Biochemist: What surface does this antibody Fv cover on the target, a DUF1273 domain-containing protein from Clostridia?
Target sequence: MPRESTACFTGHRPEKLPWGYNEADMRCFVLKAELSKMILQAYGCGYTHFIAGGALGADMYAAEAVLELKRTHTDITLELALPFPTFNMNLRGELRERFDTIVLRADKATVCAESYTPYAYMRRNAYMVDSSELLIAIYDHRPGGTKNTVEYARKKGRGIWLLHP
Starting heavy chain (HC) and light chain (LC): VH: EVQLVESGGGLVQPGGSLRLSCAASGFSSILYITHWVRQAPGKGLEWVASINALGTRTSYADSVKGRFTISADTSKNTAYLQMNSLRAEDTAVYYCARSYDYTIPGRGSFTGFRYWGQGTLVTVSS VL: DIQMTQSPSSLSASVGDRVTITCRASQSIGNDLAWYQQKPGKAPKLLIYSASNLQSGVPSRFSGSRSGTDFTLTISSLQPEDFATYYCQQFSRRRLLSTFGQGTKVEIK

Structure prediction before any mutation:
């Protein structure tokens, strides 16, 4: 897919979100609604390919929002960018089923290292930004991987759209 | 490490049916494709069928379409080959194999069947 | 349908010889080609994936290359344990369709 029509996501894991793992919280519902609107706005700007990570929290919210919009916008595609092949295979129960469902419905999976390494997550984040013209970030300026990805996108001259959790 | 074990082979009359199983262990990614490859006595390798881990995509060689059905049970990490209307030319060792179902930046897709079972013999004879 | 034409069907060579096996695809397949070694009574073993990438644990005397739709497996210095049958294979992950070449039997003089 051309970089010029590709957007990617970054954002916090549940530990850094105000509602944690409680997705029944109204704040989570509001965030997901705002995320869907932002994805639709990006689609209106010509973005048709979306790259999401598979982590719990923002990554899964984004992947699921893209999959929902695909139902009515058949030229939308979802790519999962995973750091290594066994990523999330330690998940159990409903969380594992949720991840597996996202994988099933995605159009493509890209794995950025052949096995776990200390740098696999940074490679995955760099791959997403390098492949995209727009980064949509669920971000509150705290230190961590999300901040590092936003700063990398800025250095690369990518568009950055922020969503405060 | 990943191991694949085939079972269900045996002697069957023409027109009969058999169901082969491929049980996997040691592999924890769902990003794989399971394949059946057969080899008749003294002959080369012939690809038979493929299925992704979740069972949503399947494919068959022309020589077996309409007679063979591949399926998967992700909870048991097992794939199956249901063989109906068997013919003498279906006599072969049947291997299961696995490849990865993802791409790597700069390399494209893995194209190789990295893991193979030991094979199970199917003999179709009166 | 993609056909894979492999040549030669057999060859004899001495230990230390450079051995070359070729495989031609009937249409463009990019780098979607693998090479396998099979010894009698054993399952095939992956040698080369994506046309030119050496599989882990395979000796460096094996190499693969591509020119258009022509693919080559080279054994730079044949060893006694390399006596086997070799197969090329195309596999389209998009279509889940695969074809093996007919095989090349390598015999040691």
């Amino acid at each position: 897919m051309p970089r010029e029509s590709t957007a990617c996501f970054t954002g916090h894991r549940p530990e850094k979100l105000p509602w944690g793992y409680n997705e029944a919280d109204m704040r989570c519902f509001v965030l997901k609604a705002e995320l869907s609107k932002m994805i639709l706005q990006a689609y209106g700007c010509g973005y048709t390919h979306f790259i999401a990570g598979g982590a719990l929290g923002a990554d899964m919210y984004a992947a699921e929002a893209v999959l929902e919009l695909k139902r009515t916008h058949t030229d939308i595609t979802l790519e999962l960018a995973l750091p290594f092949p066994t990523f999330n295979m330690n998940l159990r129960g409903e969380l594992r089923e949720r991840f597996d469902t996202i994988v099933l419905r995605a159009d493509k999976a890209t794995v950025c290292a052949e096995s776990y390494t200390p740098y696999a997550y940074m490679r995955r984040n760099a791959y997403m930004v390098d492949s995209s013209e727009l980064l949509i970030a669920i971000y509150d300026h705290r230190p961590g991987g999300t901040k590092n990805t936003v700063e990398y996108a800025r250095k690369k001259g990518r568009g950055i759209w922020l969503l405060h959790p | 490490e990943v191991q694949l074990v085939e079972s269900g082979g045996g002697l069957v009359q023409p027109g009969g049916s058999l169901r082969l199983s491929c049980a996997a262990s040691g592999f924890s990614s769902i990003l794989y494709i399971t394949h059946w490859v057969r080899q008749a006595p003294g002959k080369g390798l012939e690809w038979v069928a493929s299925i992704n881990a979740l069972g949503t995509r399947t494919s068959y060689a022309d020589s077996v379409k309409g007679r063979f059905t591949i399926s998967a049970d992700t909870s048991k990490n097992t794939a199956y080959l249901q063989m109906n209307s068997l013919r003498a030319e279906d006599t072969a060792v049947y291997y299961c194999a696995r490849s990865y179902d993802y791409t790597i930046p700069g390399r494209g897709s893995f194209t190789g069947f990295r893991y193979w079972g030991q094979g199970t013999l199917v003999t179709v004879s009166s | 349908d993609i056909q894979m034409t492999q040549s030669p069907s057999s060859l004899s060579a001495s230990v230390g010889d450079r051995v070359t096996i070729t495989c031609r695809a009937s249409q463009s397949i990019g780098n979607d080609l693998a090479w396998y070694q099979q010894k009698p009574g054993k399952a095939p073993k992956l040698l080369i994936y994506s046309a030119s990438n050496l599989q882990s644990g395979v000796p460096s005397r094996f190499s693969g290359s591509r020119s258009g739709t022509d693919f080559t497996l080279t054994i730079s210095s044949l060893q006694p344990e390399d006596f086997a049958t070799y197969y090329c294979q195309q596999f389209s992950r998009r279509r889940l369709l695969s074809t093996f070449g007919q095989g090349t039997k390598v015999e040691i003089k």

Structural biologist: The HC loops cover a helix bearing V103 and L104, a strand around A109 to V111, and nearby loops, including the one with P85. Numbering is sequential along each chain. All structures and binding changes here are computed, not measured.

Biochemist: In the first trial, would P to L at position 105, in HC CDR3, be expected to raise or lower binding?

Structural biologist: Lower it sharply, most likely. HC P105 rests against the target's T110, C112 and Y127. The leucine variant has no reliable pose, so I can only infer that the ring's compact shape or rigidity matters.

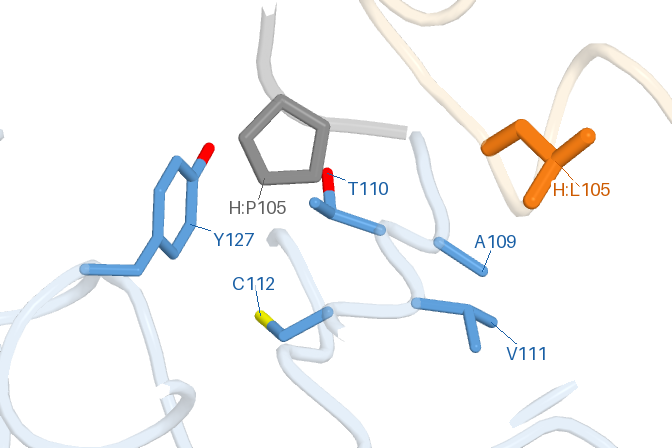
HC P to L at position 105, overlaid on the earlier pose near target T110, C112 and Y127, with the old side chain gray, the new orange and the target blue. Dashes in these pictures mark polar contacts in a single prediction; the text follows the consensus of the predictions, so the two can differ.

Biochemist: Should Y to D at position 102, in the same HC loop, be avoided?

Structural biologist: Yes, predicted binding drops steeply. HC Y102 covers target A109 and V111. The variant's placement is uncertain, but a short, charged side chain is plausibly a poor partner for that nonpolar patch.

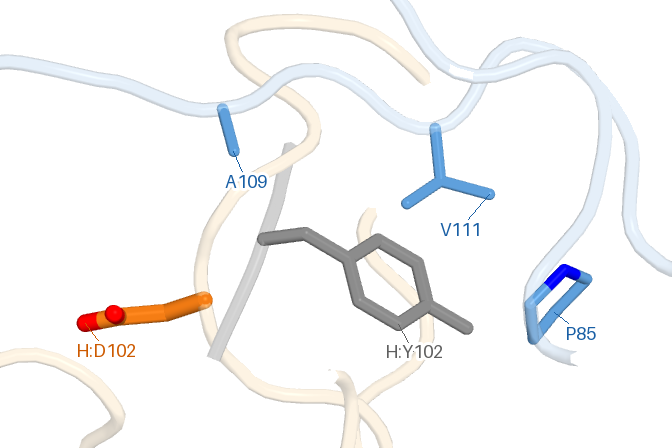
HC Y to D at position 102, with target P85, A109 and V111.

Biochemist: Does S to L at position 28, in HC CDR1, gain or lose affinity?

Structural biologist: Neither; predicted affinity is roughly conserved. Serine only grazes target T86 and M89, and leucine does likewise, so the added bulk finds no real packing.

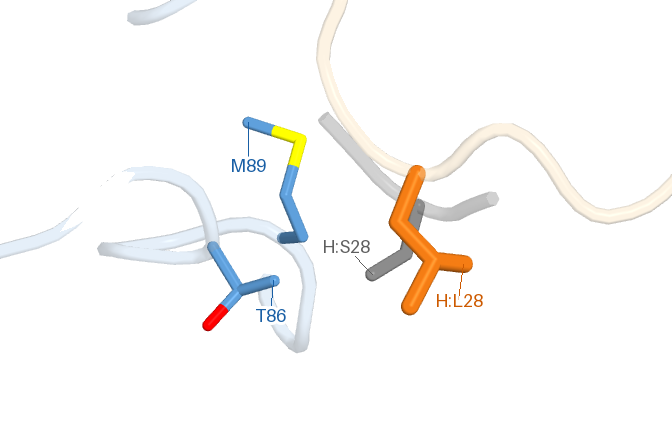
HC S to L at position 28, with target T86 and M89.

Biochemist: Does HC P to D at position 105 make the association less stable?

Structural biologist: Yes, it is modelled as less stable. Aspartate keeps contact with target C112, adding a backbone hydrogen bond to V111 and a salt bridge to R123. However, proline's packing on T110 and Y127 goes, as does the salt bridge from HC R107 to target E114. The gains apparently fall short of the losses.

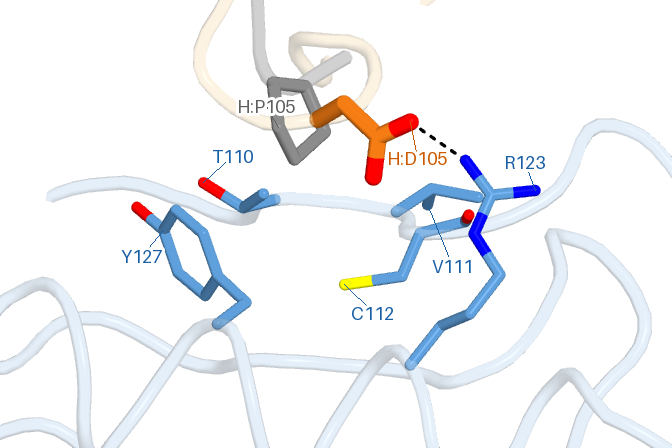
HC P to D at position 105, with target T110, V111, C112, R123 and Y127.

Biochemist: Up, down or flat: binding after HC S to Q at position 28?

Structural biologist: Up, by prediction, making this the best design so far. Glutamine brushes target P85 as well as T86 and M89, and neighboring HC S29 now packs against P85. A long polar side chain may suit this loop, though such light contacts only partly explain the gain.

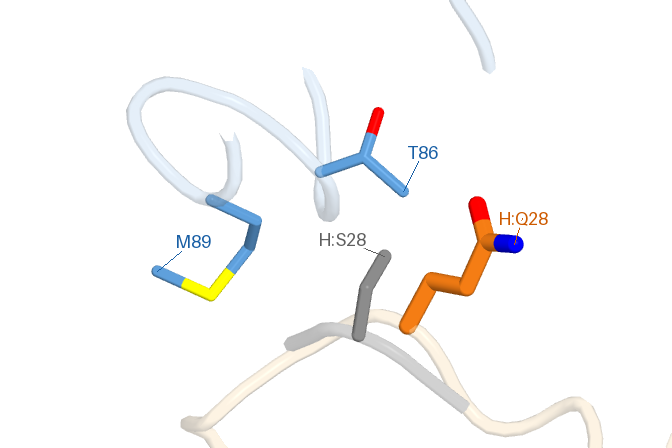
HC S to Q at position 28, with target T86 and M89.

Biochemist: How would F to L at position 27, next door in the HC, change the interaction?

Structural biologist: It is predicted to strengthen it, and it joins Q28 in the best design so far. Phenylalanine has no lasting target contact, and leucine merely skims M89. But HC Q28 now hydrogen-bonds to the backbone of target P85 and F87 and packs against M89. HC S29 loses its packing on target P85, and HC L31 on A109. I infer that the smaller side chain lets CDR1 resettle, bringing the glutamine into play.

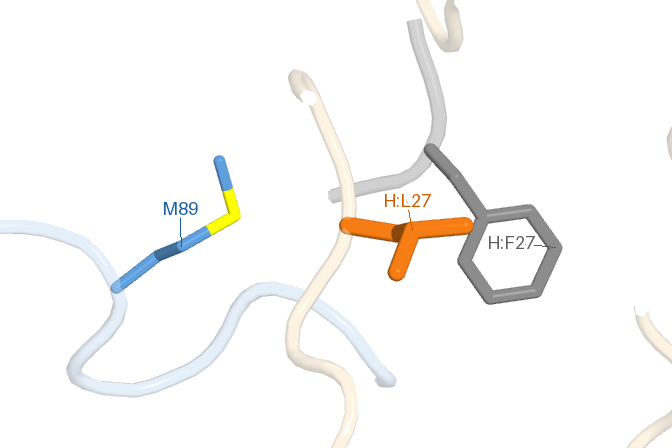
HC F to L at position 27, with target M89.

Biochemist: On that background, would HC P to D at position 105 raise or lower binding?

Structural biologist: Lower it greatly, the prediction says. Aspartate makes the backbone bond to target V111, but has no salt bridge to R123 and none of proline's packing. HC R107 again loses target E114, and new contact between HC Y102 and target P85 evidently cannot compensate.

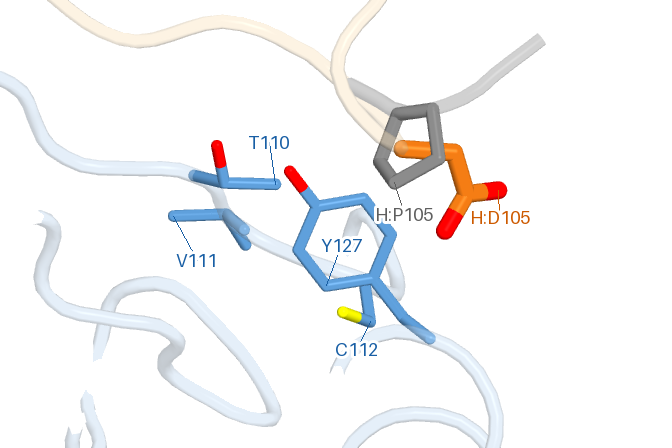
HC P to D at position 105, with target T110, V111, C112 and Y127.

Biochemist: Should T to Y at position 103, in HC CDR3, be avoided?

Structural biologist: Not necessarily; it is predicted to be about neutral, so threonine stays. Both residues pair their backbone with target A109 and V111. Tyrosine gives up the hydrogen bond to target T110 but lies against K108, perhaps an even trade.

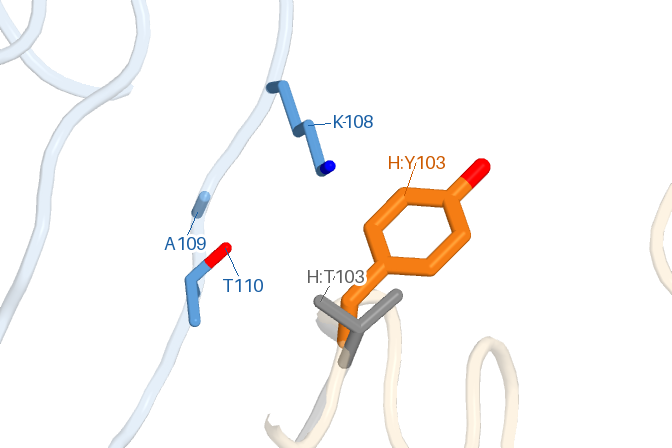
HC T to Y at position 103, with target K108, A109 and T110.

Biochemist: Does HC T to G at position 103 gain or lose affinity?

Structural biologist: It loses predicted affinity. The backbone pairing survives, but the bond to target T110 disappears with nothing in its place. Glycine may also loosen the loop.

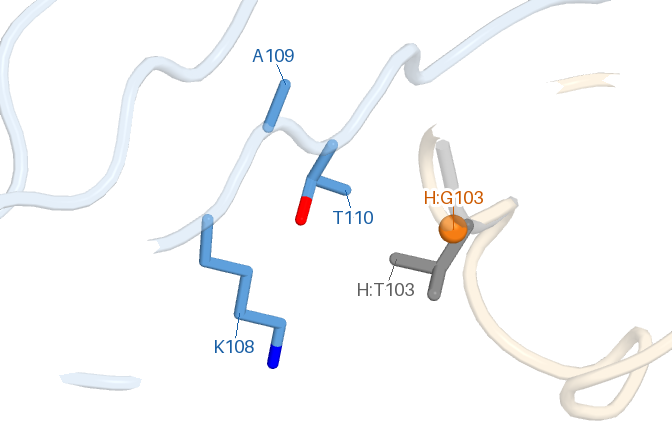
HC T to G at position 103, with target K108, A109 and T110.

Biochemist: Does I to R at position 30, in HC CDR1, destabilize the association?

Structural biologist: Yes, severely in the model. Isoleucine nestles against F99, D100, V103 and L104 on the target helix. Arginine retains only V103 and reaches to the backbone of A106 and D107. HC Q28 shifts to target D100 and V103, losing its hydrogen bonds to P85, F87 and R96, while HC F110 picks up target E114. A long, charged residue seems to dislodge CDR1 from a largely nonpolar seat.

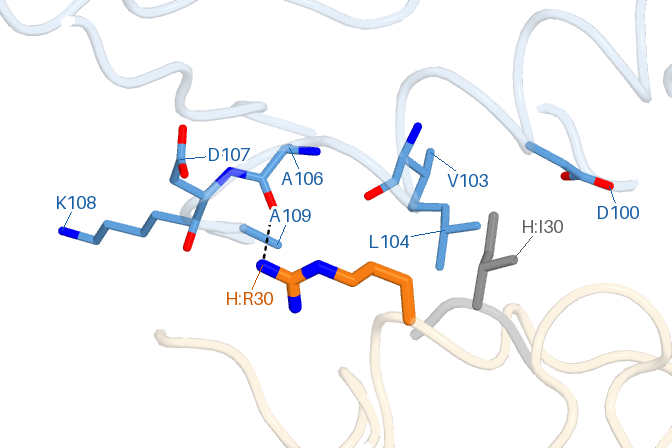
HC I to R at position 30, with target D100, V103, L104, A106 and D107.

Biochemist: Up, down or flat after A to E at position 53, in HC CDR2?

Structural biologist: Far down, as computed. Alanine lightly touches target L104, whereas glutamate has no persistent contact. HC Q28 loses its hold on target P85, F87 and M89, although HC L27, I30 and Y102 gain packing on that loop. The larger, charged residue may shift the pose, but its own contacts don't show how.

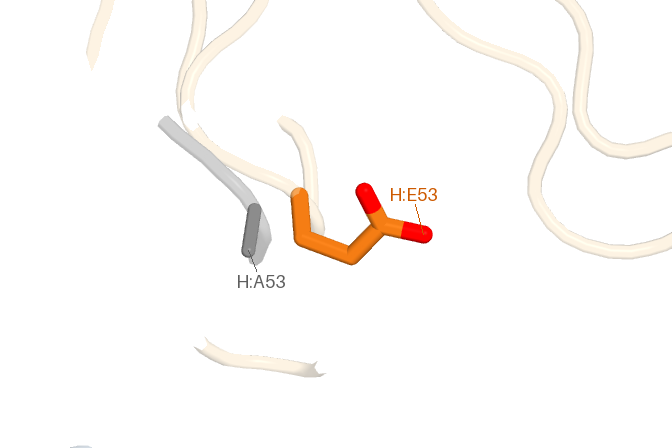
HC A to E at position 53, with the old binder overlaid on the new pose and no target residue near enough to draw.

Biochemist: How would L to K at position 54, also in HC CDR2, change the interaction?

Structural biologist: It should strengthen it, by prediction, and the mutation is carried into the best design so far. Lysine keeps leucine's packing on target L104 and adds a hydrogen bond to the backbone of A106. Its hydrocarbon stem probably stands in for leucine while its amine reaches a carbonyl just beyond the helix.

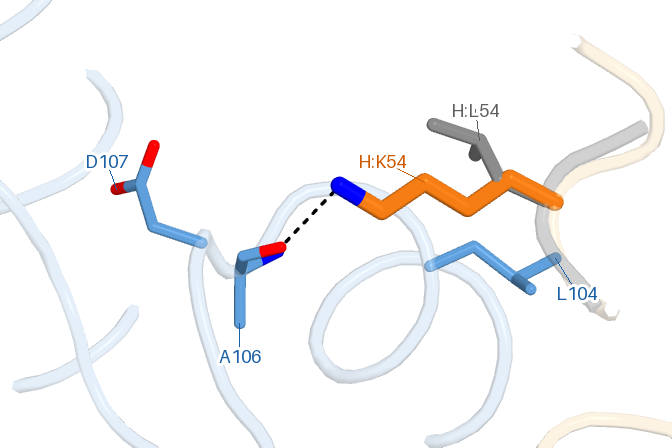
HC L to K at position 54, with target L104, A106 and D107.

Biochemist: Would HC P to M at position 105 be expected to raise or lower binding?

Structural biologist: Lower it considerably, most likely. Methionine still meets target C112 and Y127 and adds the backbone bond to V111, but loses T110. HC T103 also lets go of target K108 and T110. Since leucine and aspartate fare poorly too, proline probably holds this loop in shape.

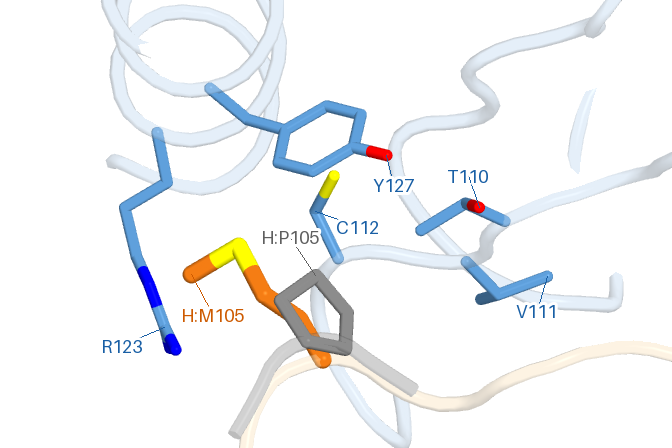
HC P to M at position 105, with target T110, V111, C112 and Y127.

Biochemist: Should HC Y to Q at position 102 be avoided?

Structural biologist: Yes, modelled binding falls a long way. Glutamine still touches target A109 and V111, but HC T103 loses K108 and T110. New contacts appear, HC Y100 with target P85, and HC R114 and LC Y49 with target E114. That suggests the binder shifts to a poorer fit without the ring.

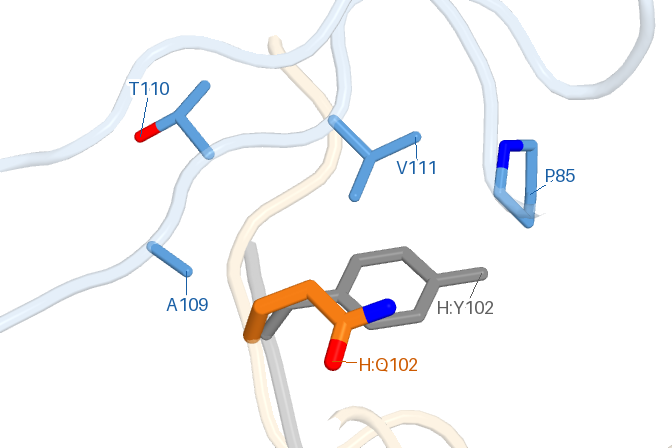
HC Y to Q at position 102, with target P85, A109, T110 and V111.

Biochemist: Does HC Y to W at position 102 gain or lose affinity?

Structural biologist: It loses predicted affinity, though less than glutamine does. Tryptophan keeps target A109 and V111 and adds P85. HC I104 gains packing on target E114, but HC T103 loses K108. The contacts don't clearly explain the drop; perhaps an aromatic ring helps but this one is too large.

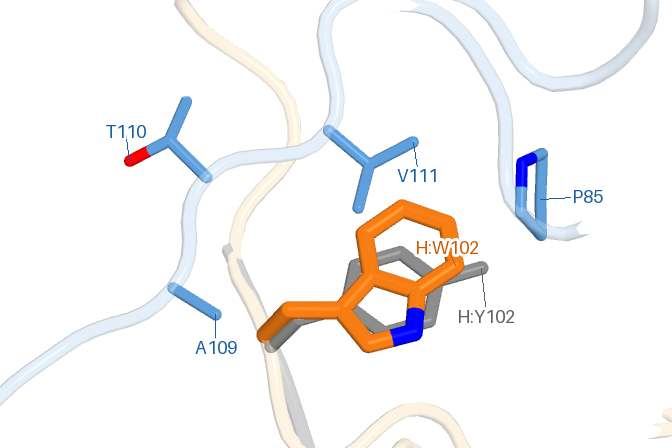
HC Y to W at position 102, with target P85, A109, T110 and V111.

Biochemist: Which design comes out best overall?

Structural biologist: The one with HC S to Q at position 28, F to L at position 27 and L to K at position 54. It is predicted to bind far better than the start, with a confidently modelled interface.
Final sequences: VH: EVQLVESGGGLVQPGGSLRLSCAASGLQSILYITHWVRQAPGKGLEWVASINAKGTRTSYADSVKGRFTISADTSKNTAYLQMNSLRAEDTAVYYCARSYDYTIPGRGSFTGFRYWGQGTLVTVSS VL: DIQMTQSPSSLSASVGDRVTITCRASQSIGNDLAWYQQKPGKAPKLLIYSASNLQSGVPSRFSGSRSGTDFTLTISSLQPEDFATYYCQQFSRRRLLSTFGQGTKVEIK

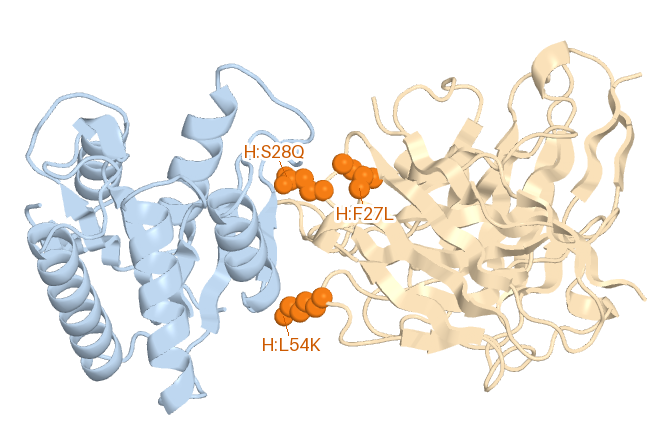
The final complex, with the target pale blue, the binder pale orange and the side chains that differ from the start as orange spheres.

Biochemist: So what does this target want from a binder?

Structural biologist: Along the target strand, the predictions favor tyrosine at HC 102 over A109 and V111, backbone pairing at HC 103 with threonine or tyrosine, and proline at HC 105 against T110, C112 and Y127. HC R107 supplies a salt bridge to target E114.

On the helix, they favor nonpolar isoleucine at HC 30, and lysine at HC 54 to cover target L104 while reaching the backbone of A106. At the target's P85 loop, they favor glutamine's hydrogen bonds at HC 28, supported by leucine at HC 27, while HC L31 packs on target L82 and P85.

They argue against replacing HC P105 or Y102, and against glycine at HC 103, arginine at HC 30 and glutamate at HC 53. New polar contacts seem to pay off when the existing packing around the mutation survives.